# Substitutions in an antibody Fv against a polyketide cyclase

A tyrosine on a helix of the target, a polyketide cyclase from the Terrabacteria group, marks the spot where heavy and light loops of the starting antibody meet.

Target sequence: MIHVEVRIDIERPAGELFAYLEDAENNTSWLKGMRSARWTSPRPIAVGSTYEQRSHFLGRDIQTSFEVTRLEPGRLVTIESREGSSFPITVTRQVEPDGEGRSRVTEIVDGDASGFYSLATPLLRRMVKRNIQRDYGTLKRLLEG

Starting Fv: VH: QVQLQESGPGLVAPSQSLSITCTVSGFSLTSYAVNWVRQPPGKGLEWLGMIWYSGSTGYNSALKSRLSISKDNSKSQVFLKMNSLHTDDTARYYCARMRRHALDYWGQGTTVTVSS VL: DIVLTQSPASLSASVGETVTITCRASGNVGLNLAWYQQKQGKSPQLLVYYVDQLADGVPSRFSGSGSGTQYSLKINSLQPDDFGSYYCQHINFRSSTFGGGTKLEIK

Folding the sequences together gives this model.
């Protein structure tokens, strides 16, 4: 079981930042290896909304079917993998105001992917954390540019 | 089912202001961003600006001082205002829905002619 | 500001040929690049988003590719209905730009 937590400050108001982050169809613009993401439920995005994503990480193609299991508008969203996904994974994204026109994003990832990659848990955890940090660096440049 | 339709003044005098309304149907402005694009006669596409579903806006840097984009979610309308018109602002003006960083549905456009 | 340079500006080709149109960005645009087709007197239509994803209803003879600053749209087995103008576009969070366009004429 992998648990990773990453924080980053982004010079955008929290509402703006959260609205961008909660829409999974934006994921290809900032997550490396994200091939596609498509909502399979109607909008608006709510608890129970579902989407499919295809990604590539550490030499493997990943298919994940996600469901939104928690949503606090403007502040927090949790997505959980559904049956048929390559491995179990839960992602929580929190956005908090951090001064005028600035916000802090916290990403929390819980996943059971060590068997999928045949990697020791501590090594996989470090690789995942580094990847998330790089992706949030890309998001920061995208949103601040 | 998804439709966008622009409505504008047709003919406007130089130095005056342009107002165009984009009326949308088949989707909610709380779920999708909308962009404004224009095309002068015989020329290419020029991006004017956007409004995100959150209300955040972005503008073409060369035109930013003259542009304003707003919306009314309950009326399914997006508004473009351009001040201090010149004759080279003559163009067909489009609104388009944004999805996945691309414009997947376009209105028919409305022609605005700036002439004395 | 990102500038997109399309080439060629115009192109003539015969039915059945394969053509490639290029779009060069002045900076890294990542996967945020789309392609549009515009037929004479009509609104533009989305062909490709996120570099290589076909929009719904677009024939598979269209394909996009590229990364970083160089991108291409390829049309295999050109059909008479493919003539018109083609544009690339980059959309960032609060900014966007179009390429200058490529006019495709069928001989």
């Amino acid at each position: 079981m992998i648990h990773v937590e990453v924080r980053i400050d982004i010079e955008r108001p929290a509402g703006e930042l959260f609205a961008y982050l909660e829409d999974a169809e934006n994921n290809t613009s900032w997550l490396k290896g994200m091939r596609s993401a498509r909502w399979t439920s109607p909008r608006p995005i709510a608890v129970g909304s579902t989407y499919e994503q295809r990604s590539h990480f550490l030499g493997r193609d990943i298919q994940t079917s996600f469901e939104v299991t928690r949503l606090e508008p403007g502040r927090l969203v949790t997505i959980e993998s559904r049956e048929g996904s390559s491995f179990p994974i839960t992602v929580t994204r929190q956005v908090e105001p951090d001064g005028e026109g600035r916000s802090r994003v916290t990403e929390i990832v819980d996943g059971d992917a060590s068997g999928f990659y045949s990697l020791a848990t501590p090594l996989l955890r470090r690789m995942v954390k580094r990847n998330i940090q790089r992706d949030y660096g890309t998001l920061k440049r995208l949103l601040e540019g | 089912q998804v439709q966008l339709q622009e409505s504008g003044p047709g003919l406007v005098a130089p130095s005056q202001s342009l107002s165009i309304t984009c009326t949308v149907s088949g989707f909610s402005l709380t779920s999708y961003a909308v962009n404004w694009v224009r095309q002068p006669p015989g020329k290419g596409l020029e991006w004017l600006g956007m409004i995100w579903y959150s209300g955040s806006t972005g503008y073409n840097s060369a035109l930013k001082s003259r542009l304003s984009i707003s919306k009314d979610n309950s009326k399914s309308q997006v508004f473009l205002k351009m001040n201090s018109l010149h004759t080279d602002d003559t163009a067909r003006y489009y609104c388009a829905r944004m999805r996945r960083h691309a414009l997947d549905y376009w209105g028919q456009g409305t022609t605005v002619t700036v002439s004395s | 500001d990102i500038v997109l340079t399309q080439s060629p500006a115009s192109l003539s080709a015969s039915v059945g040929e394969t053509v490639t149109i290029t779009c060069r960005a002045s900076g890294n645009v990542g996967l945020n690049l789309a392609w549009y087709q515009q037929k004479q007197g009509k609104s533009p239509q989305l062909l490709v988003y996120y570099v290589d994803q076909l929009a719904d209803g677009v024939p598979s003879r269209f394909s996009g590719s590229g990364s970083g600053t160089q991108y291409s749209l390829k049309i295999n087995s050109l059909q008479p209905d493919d003539f018109g103008s083609y544009y690339c576009q980059h959309i960032n969070f609060r900014s966007s730009t179009f390429g200058g366009g490529t006019k495709l004429e069928i001989k």

Every structure and every effect on binding described here is computed rather than measured. Numbering is sequential along each chain. Binder residues are labelled heavy or light, and all others belong to the target. Each variant is compared with its parent, the best design so far.

## Light N92F

Q: Does light N92F make the Fv a weaker binder?

A: Yes, it is predicted to be much weaker. Light N92, in CDR-L3, only grazes target L142, and with phenylalanine there the Fv has no reliable placement. The loop may need a small polar residue here. The parent stays.

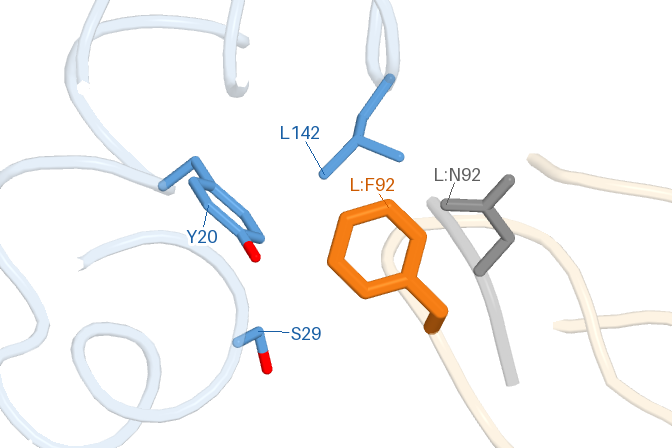
Light N92F, with the old side chain gray, the new one orange and target Y20, S29 and L142 blue. Here and below, any dashes link polar atoms that lie close in one sampled model; the text follows the consensus of the predictions, so the two can differ.

## Light L31F and light Q53M

Q: Do light L31F and light Q53M together improve binding?

A: Yes, predicted binding goes up. The old residues only brush the target, light L31 at T28 and light Q53 at R35. Now light F31 rests against M34 and R35, and light M53 against R38, although heavy H101 loses Y20 and heavy Y32 loses its hydrogen bond to R43.

Nonpolar side chains plausibly suit methionine and the hydrocarbon stems of arginines, but neither substitution can be credited alone. Both carry forward.

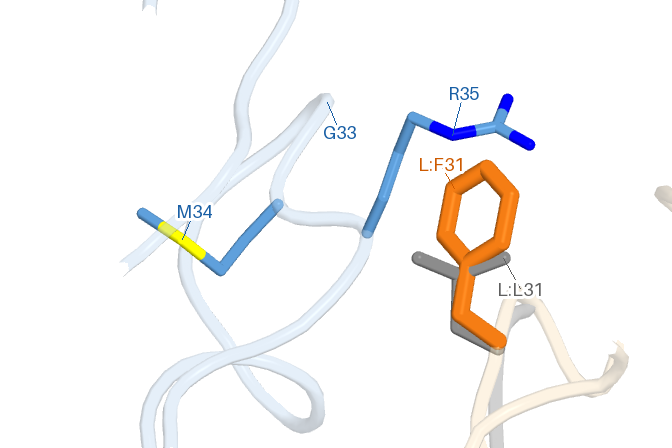
Light L31F beside target G33, M34 and R35, with the old binder laid onto the new pose.

## Heavy R100H

Q: Would heavy R100H give a stronger or a weaker candidate?

A: Neither; it seems about equivalent in the prediction. Heavy R100, in CDR-H3, lies against target E25 and R38. Histidine keeps those contacts and adds hydrogen bonds to E25, without evident benefit. Arginine stays.

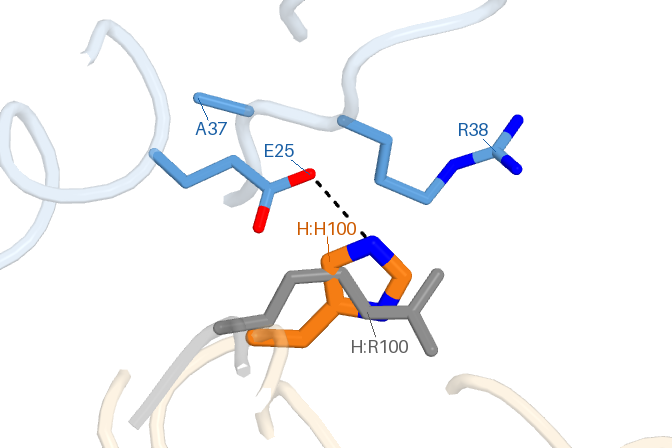
Heavy R100H beside target E25, A37 and R38.

## Heavy R99K

Q: Is the heavy R99K version a better binder than the parent?

A: Yes, it is predicted to be the better binder. Heavy R99 forms a salt bridge with target E25 and a hydrogen bond to the W39 backbone, but sits near the positive R43. Lysine hardly reaches E25, and neighbouring heavy R100 takes over both bonds. The gain may come from keeping these interactions while easing repulsion from R43. This variant becomes the parent.

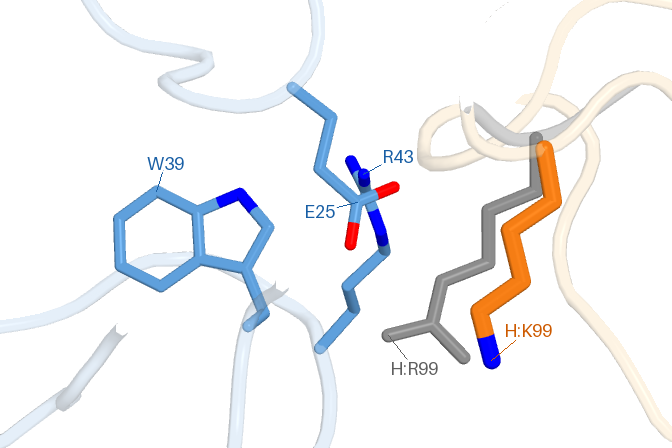
Heavy R99K beside target E25, W39 and R43.

## Light N92V

Q: Does light N92V weaken binding?

A: Yes, predicted binding is far weaker. Valine touches target L142, as asparagine does in this parent. Light R94 loses G145, while heavy H101 and light N32 gain hydrogen bonds to T28. These contacts do not explain the drop. Since phenylalanine also fares badly, asparagine may help shape the loop, and it stays.

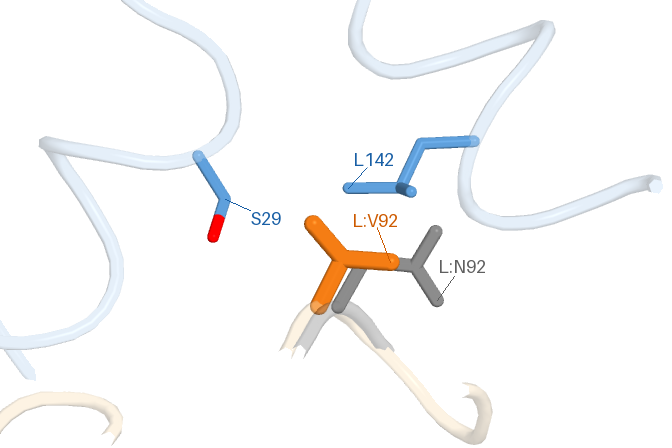
Light N92V beside target S29 and L142.

## Heavy H101F

Q: Does heavy H101F make the Fv bind better?

A: No, it is predicted to bind much worse. Heavy H101 sits against target N26 and hydrogen-bonds to S29 and the E25 backbone. The variant yields no dependable complex. Phenylalanine lacks histidine's ring nitrogens, which this polar patch probably requires. The parent is kept.

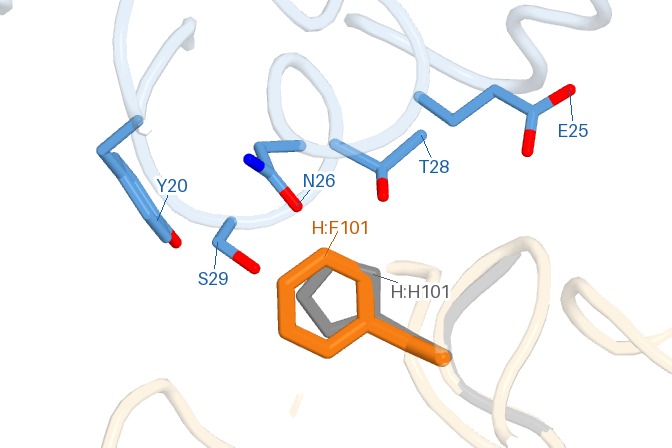
Heavy H101F laid onto the earlier pose, with target Y20, E25, N26, T28 and S29.

## Light N32D

Q: Would light N32D make a stronger or a weaker candidate?

A: Stronger, the prediction suggests. Light N32, in CDR-L1, hydrogen-bonds to target T28 and S29. Aspartate keeps the T28 bond, lies against both residues and bonds to the S29 backbone. Heavy H101 also trades its S29 bond for bonds to N26 and T28. A carboxylate is a strong hydrogen-bond acceptor, which may favor this rearranged network. The substitution joins the parent.

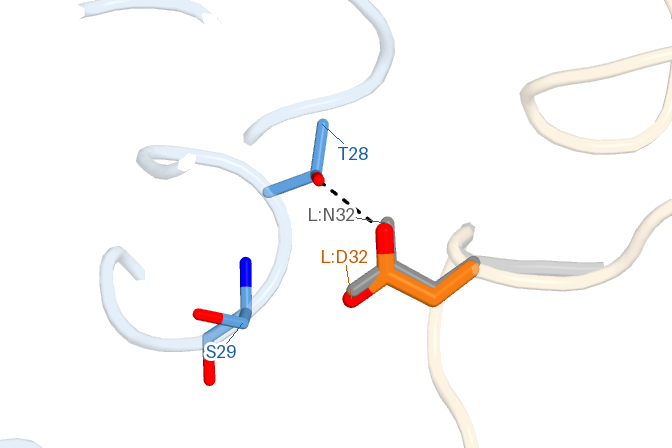
Light N32D beside target T28 and S29.

## Light D32S

Q: Is the light D32S version a better binder than the parent?

A: No, it is predicted to be far poorer. Light D32 engages target T28 and S29, whereas the serine variant cannot be placed with confidence. Serine is shorter and uncharged, so it may fail to sustain those hydrogen bonds. Aspartate stays.

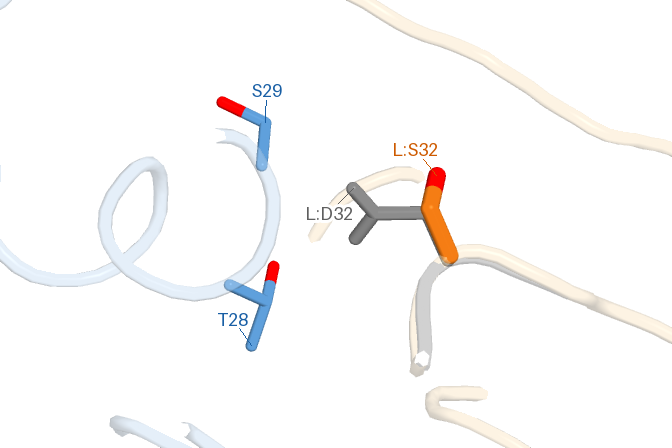
Light D32S laid onto the earlier pose, with target T28 and S29.

## Heavy Y53I and heavy S54D

Q: Do heavy Y53I and heavy S54D make a weaker binder?

A: Yes, much weaker as modelled. In CDR-H2, heavy Y53 covers target A19 and D23 and hydrogen-bonds to D23 and N26, while heavy S54 touches E16. The variant's position on the target is uncertain. Isoleucine removes the ring and hydroxyl, and aspartate brings negative charge toward E16. Either could be responsible, and neither is kept.

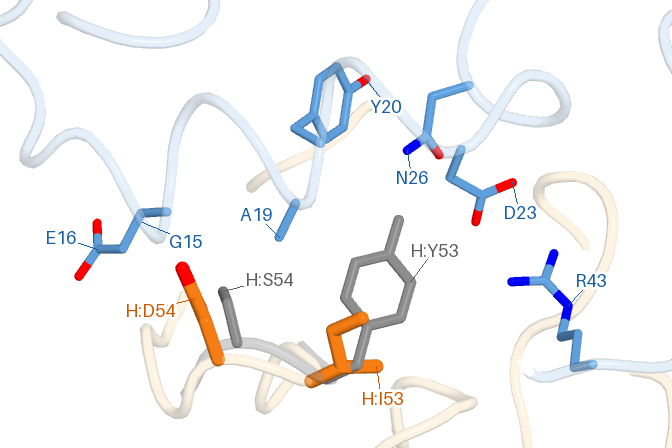
Heavy Y53I and heavy S54D laid onto the earlier pose, with target G15, E16, A19, Y20, D23, N26 and R43.

## Heavy Y32F and heavy H101R

Q: Do heavy Y32F and heavy H101R help binding?

A: No, predicted binding falls sharply. Heavy Y32 leans on target R43, and heavy H101 bonds to N26 and T28. No trustworthy pose emerges for the variant. A long, charged arginine may fit the histidine's site poorly, but its effect cannot be separated from the loss of the tyrosine hydroxyl. The parent stands.

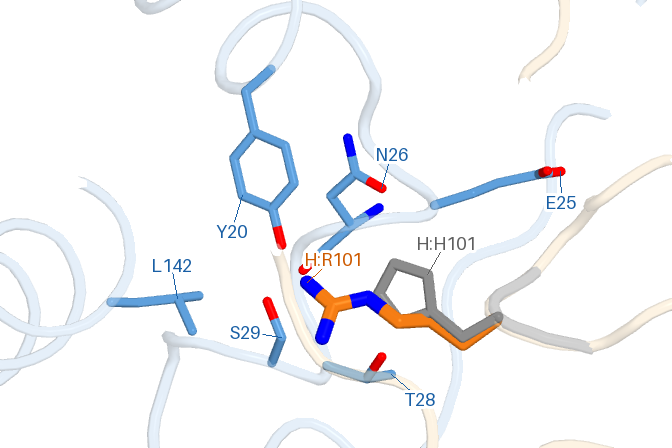
Heavy H101R laid onto the earlier pose, with target Y20, E25, N26, T28, S29 and L142.

## Light Y50K

Q: Would light Y50K be a stronger or a weaker candidate?

A: Far weaker, by prediction. Light Y50, in CDR-L2, lies across target T28, S36 and A37 and hydrogen-bonds to the backbones of E25 and A37. Lysine leaves the pose unresolved. It probably cannot replace the flat ring and its hydroxyl, and it adds positive charge near a strand bearing R35 and R38. Tyrosine stays.

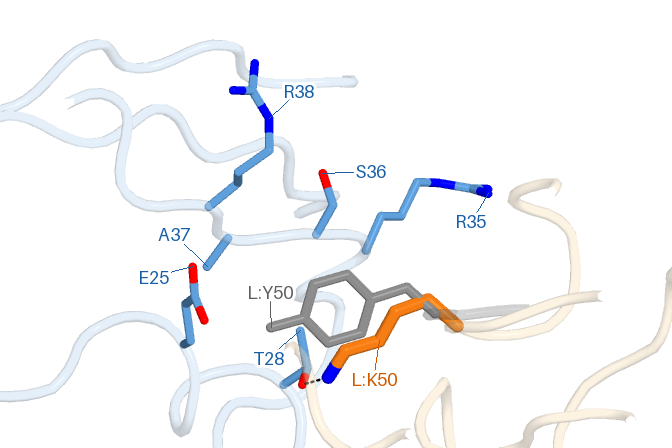
Light Y50K beside target E25, T28, R35, S36, A37 and R38.

## Light F31W

Q: Is the light F31W version a better binder than the parent?

A: No, they are predicted to be on par. Tryptophan meets target M34 and R35 just as phenylalanine does. There seems to be room for the larger ring, but it finds no new partner. Phenylalanine is retained.

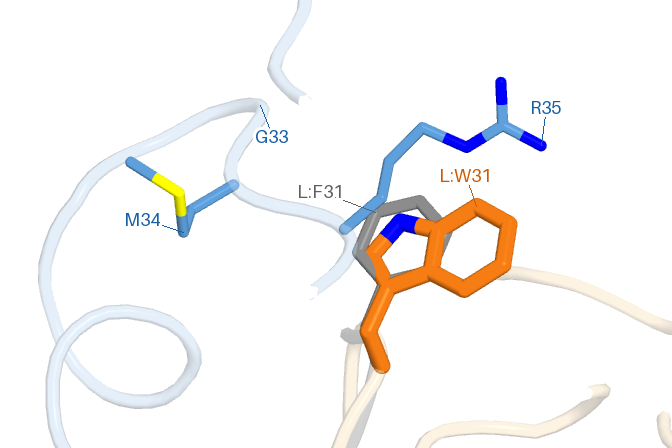
Light F31W beside target G33, M34 and R35.

## Heavy S31Q and light D32T

Q: Do heavy S31Q and light D32T weaken binding?

A: Yes, computed binding is much weaker. Heavy S31, in CDR-H1, touches target R43 and bonds to it through its own backbone, while light D32 holds T28 and S29. The variant has no convincing placement. The light D32S result makes the loss of aspartate a plausible cause, though the bulkier glutamine may contribute. Both are discarded.

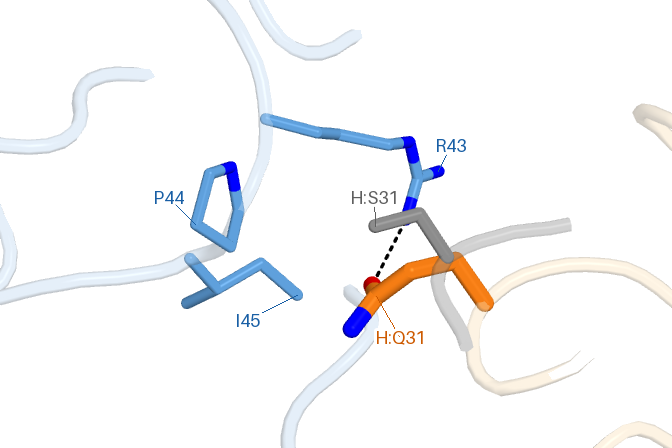
Heavy S31Q beside target R43, P44 and I45.

## Heavy R100D

Q: Does heavy R100D make the Fv bind better?

A: No, it is expected to bind far worse. Heavy R100 pairs with target E25 and bonds to the W39 backbone, despite the nearby positive R38. Aspartate gains a salt bridge with R38 and a backbone hydrogen bond to E25, but loses the W39 bond and sets its negative charge beside E25. Since histidine is tolerated in an earlier parent, that repulsion may be a major cost. Arginine stays.

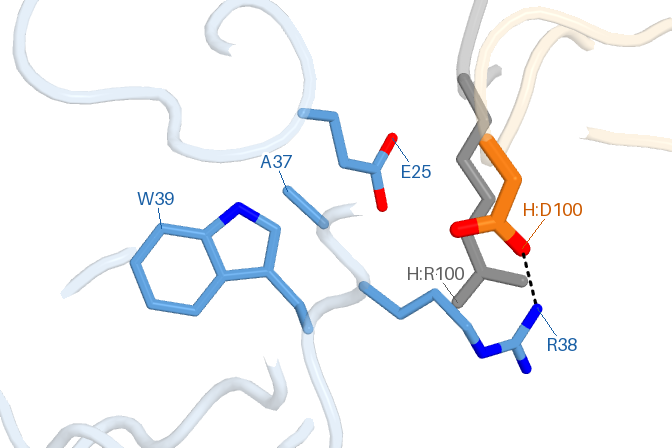
Heavy R100D beside target E25, A37, R38 and W39.

## Heavy S56D

Q: Would heavy S56D give a stronger or a weaker candidate?

A: Much weaker, it seems from the prediction. Heavy S56, in CDR-H2, hydrogen-bonds to target E16. With aspartate no reliable complex is modelled, probably because a hydrogen-bond donor gives way to a charge that repels the glutamate. Serine stays.

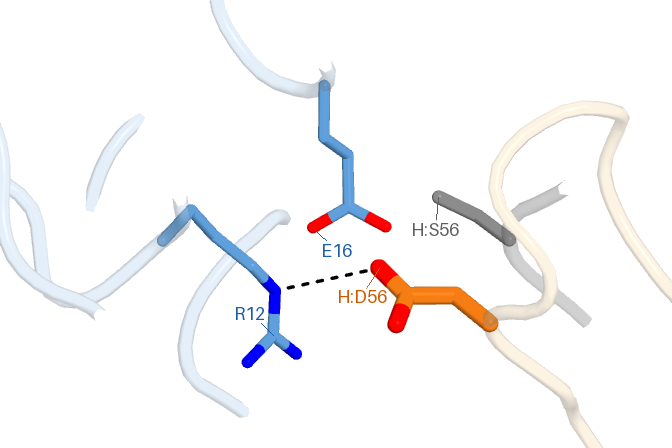
Heavy S56D beside target R12 and E16.

## Light F93I

Q: Is the light F93I version a better binder than the parent?

A: No, it is predicted to be poorer. Light F93, in CDR-L3, nestles among target R12, Y20, L142 and L143. Isoleucine keeps the hydrophobic partners but exchanges R12 for N26. New hydrogen bonds to S29 and a salt bridge from light D52 to target R54 do not compensate. A broad ring may cover this patch better than a branched chain. Phenylalanine stays.

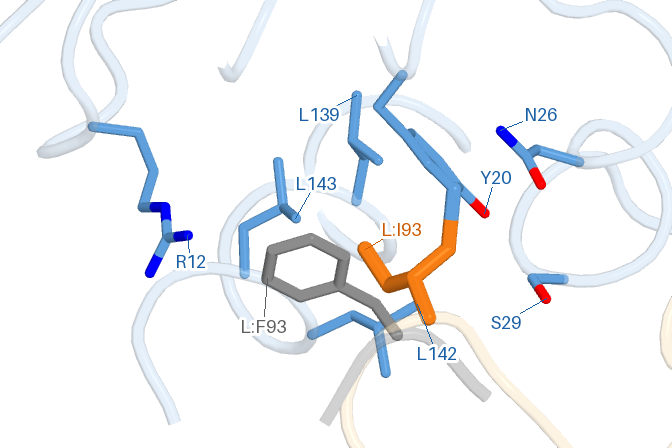
Light F93I beside target R12, Y20, N26, S29, L139, L142 and L143.

## The design with heavy R99K and light L31F, N32D and Q53M

The best design overall carries these substitutions and is predicted to bind far better than the starting Fv, with a confidently modelled interface.

Final sequence: VH: QVQLQESGPGLVAPSQSLSITCTVSGFSLTSYAVNWVRQPPGKGLEWLGMIWYSGSTGYNSALKSRLSISKDNSKSQVFLKMNSLHTDDTARYYCARMKRHALDYWGQGTTVTVSS VL: DIVLTQSPASLSASVGETVTITCRASGNVGFDLAWYQQKQGKSPQLLVYYVDMLADGVPSRFSGSGSGTQYSLKINSLQPDDFGSYYCQHINFRSSTFGGGTKLEIK

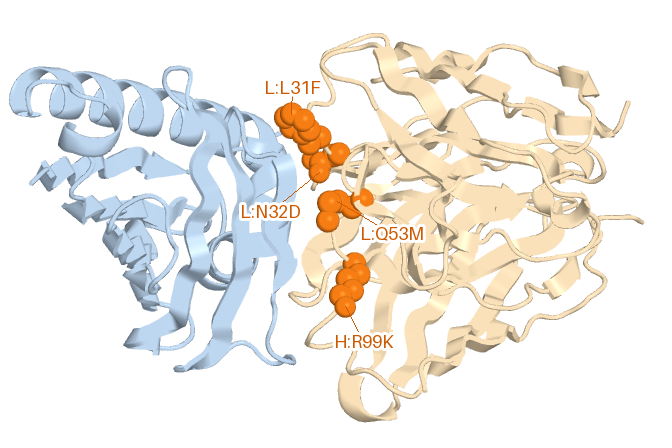
The whole final complex, with the target pale blue, the binder pale orange and side chains that differ from the start as orange spheres.

## What this target wants from a binder

Around target E25, N26, T28 and S29, the predictions favor specific polar partners: histidine at heavy 101, aspartate at light 32 and tyrosine at light 50. They also favor arginine at heavy 100 to pair with E25, with lysine beside it at heavy 99.

On the flanks, they favor nonpolar surface. Phenylalanine at light 93 covers Y20, L142 and L143. Phenylalanine or tryptophan at light 31, together with methionine at light 53, covers M34, R35 and R38. The favored design also keeps asparagine at light 92, tyrosine at heavy 53 and serines at heavy 54 and 56, facing E16.

The predictions argue against acidic side chains next to target E16 or E25, hydrophobic replacements at light 92, and substitutions that strip hydrogen-bonding groups from the polar centre.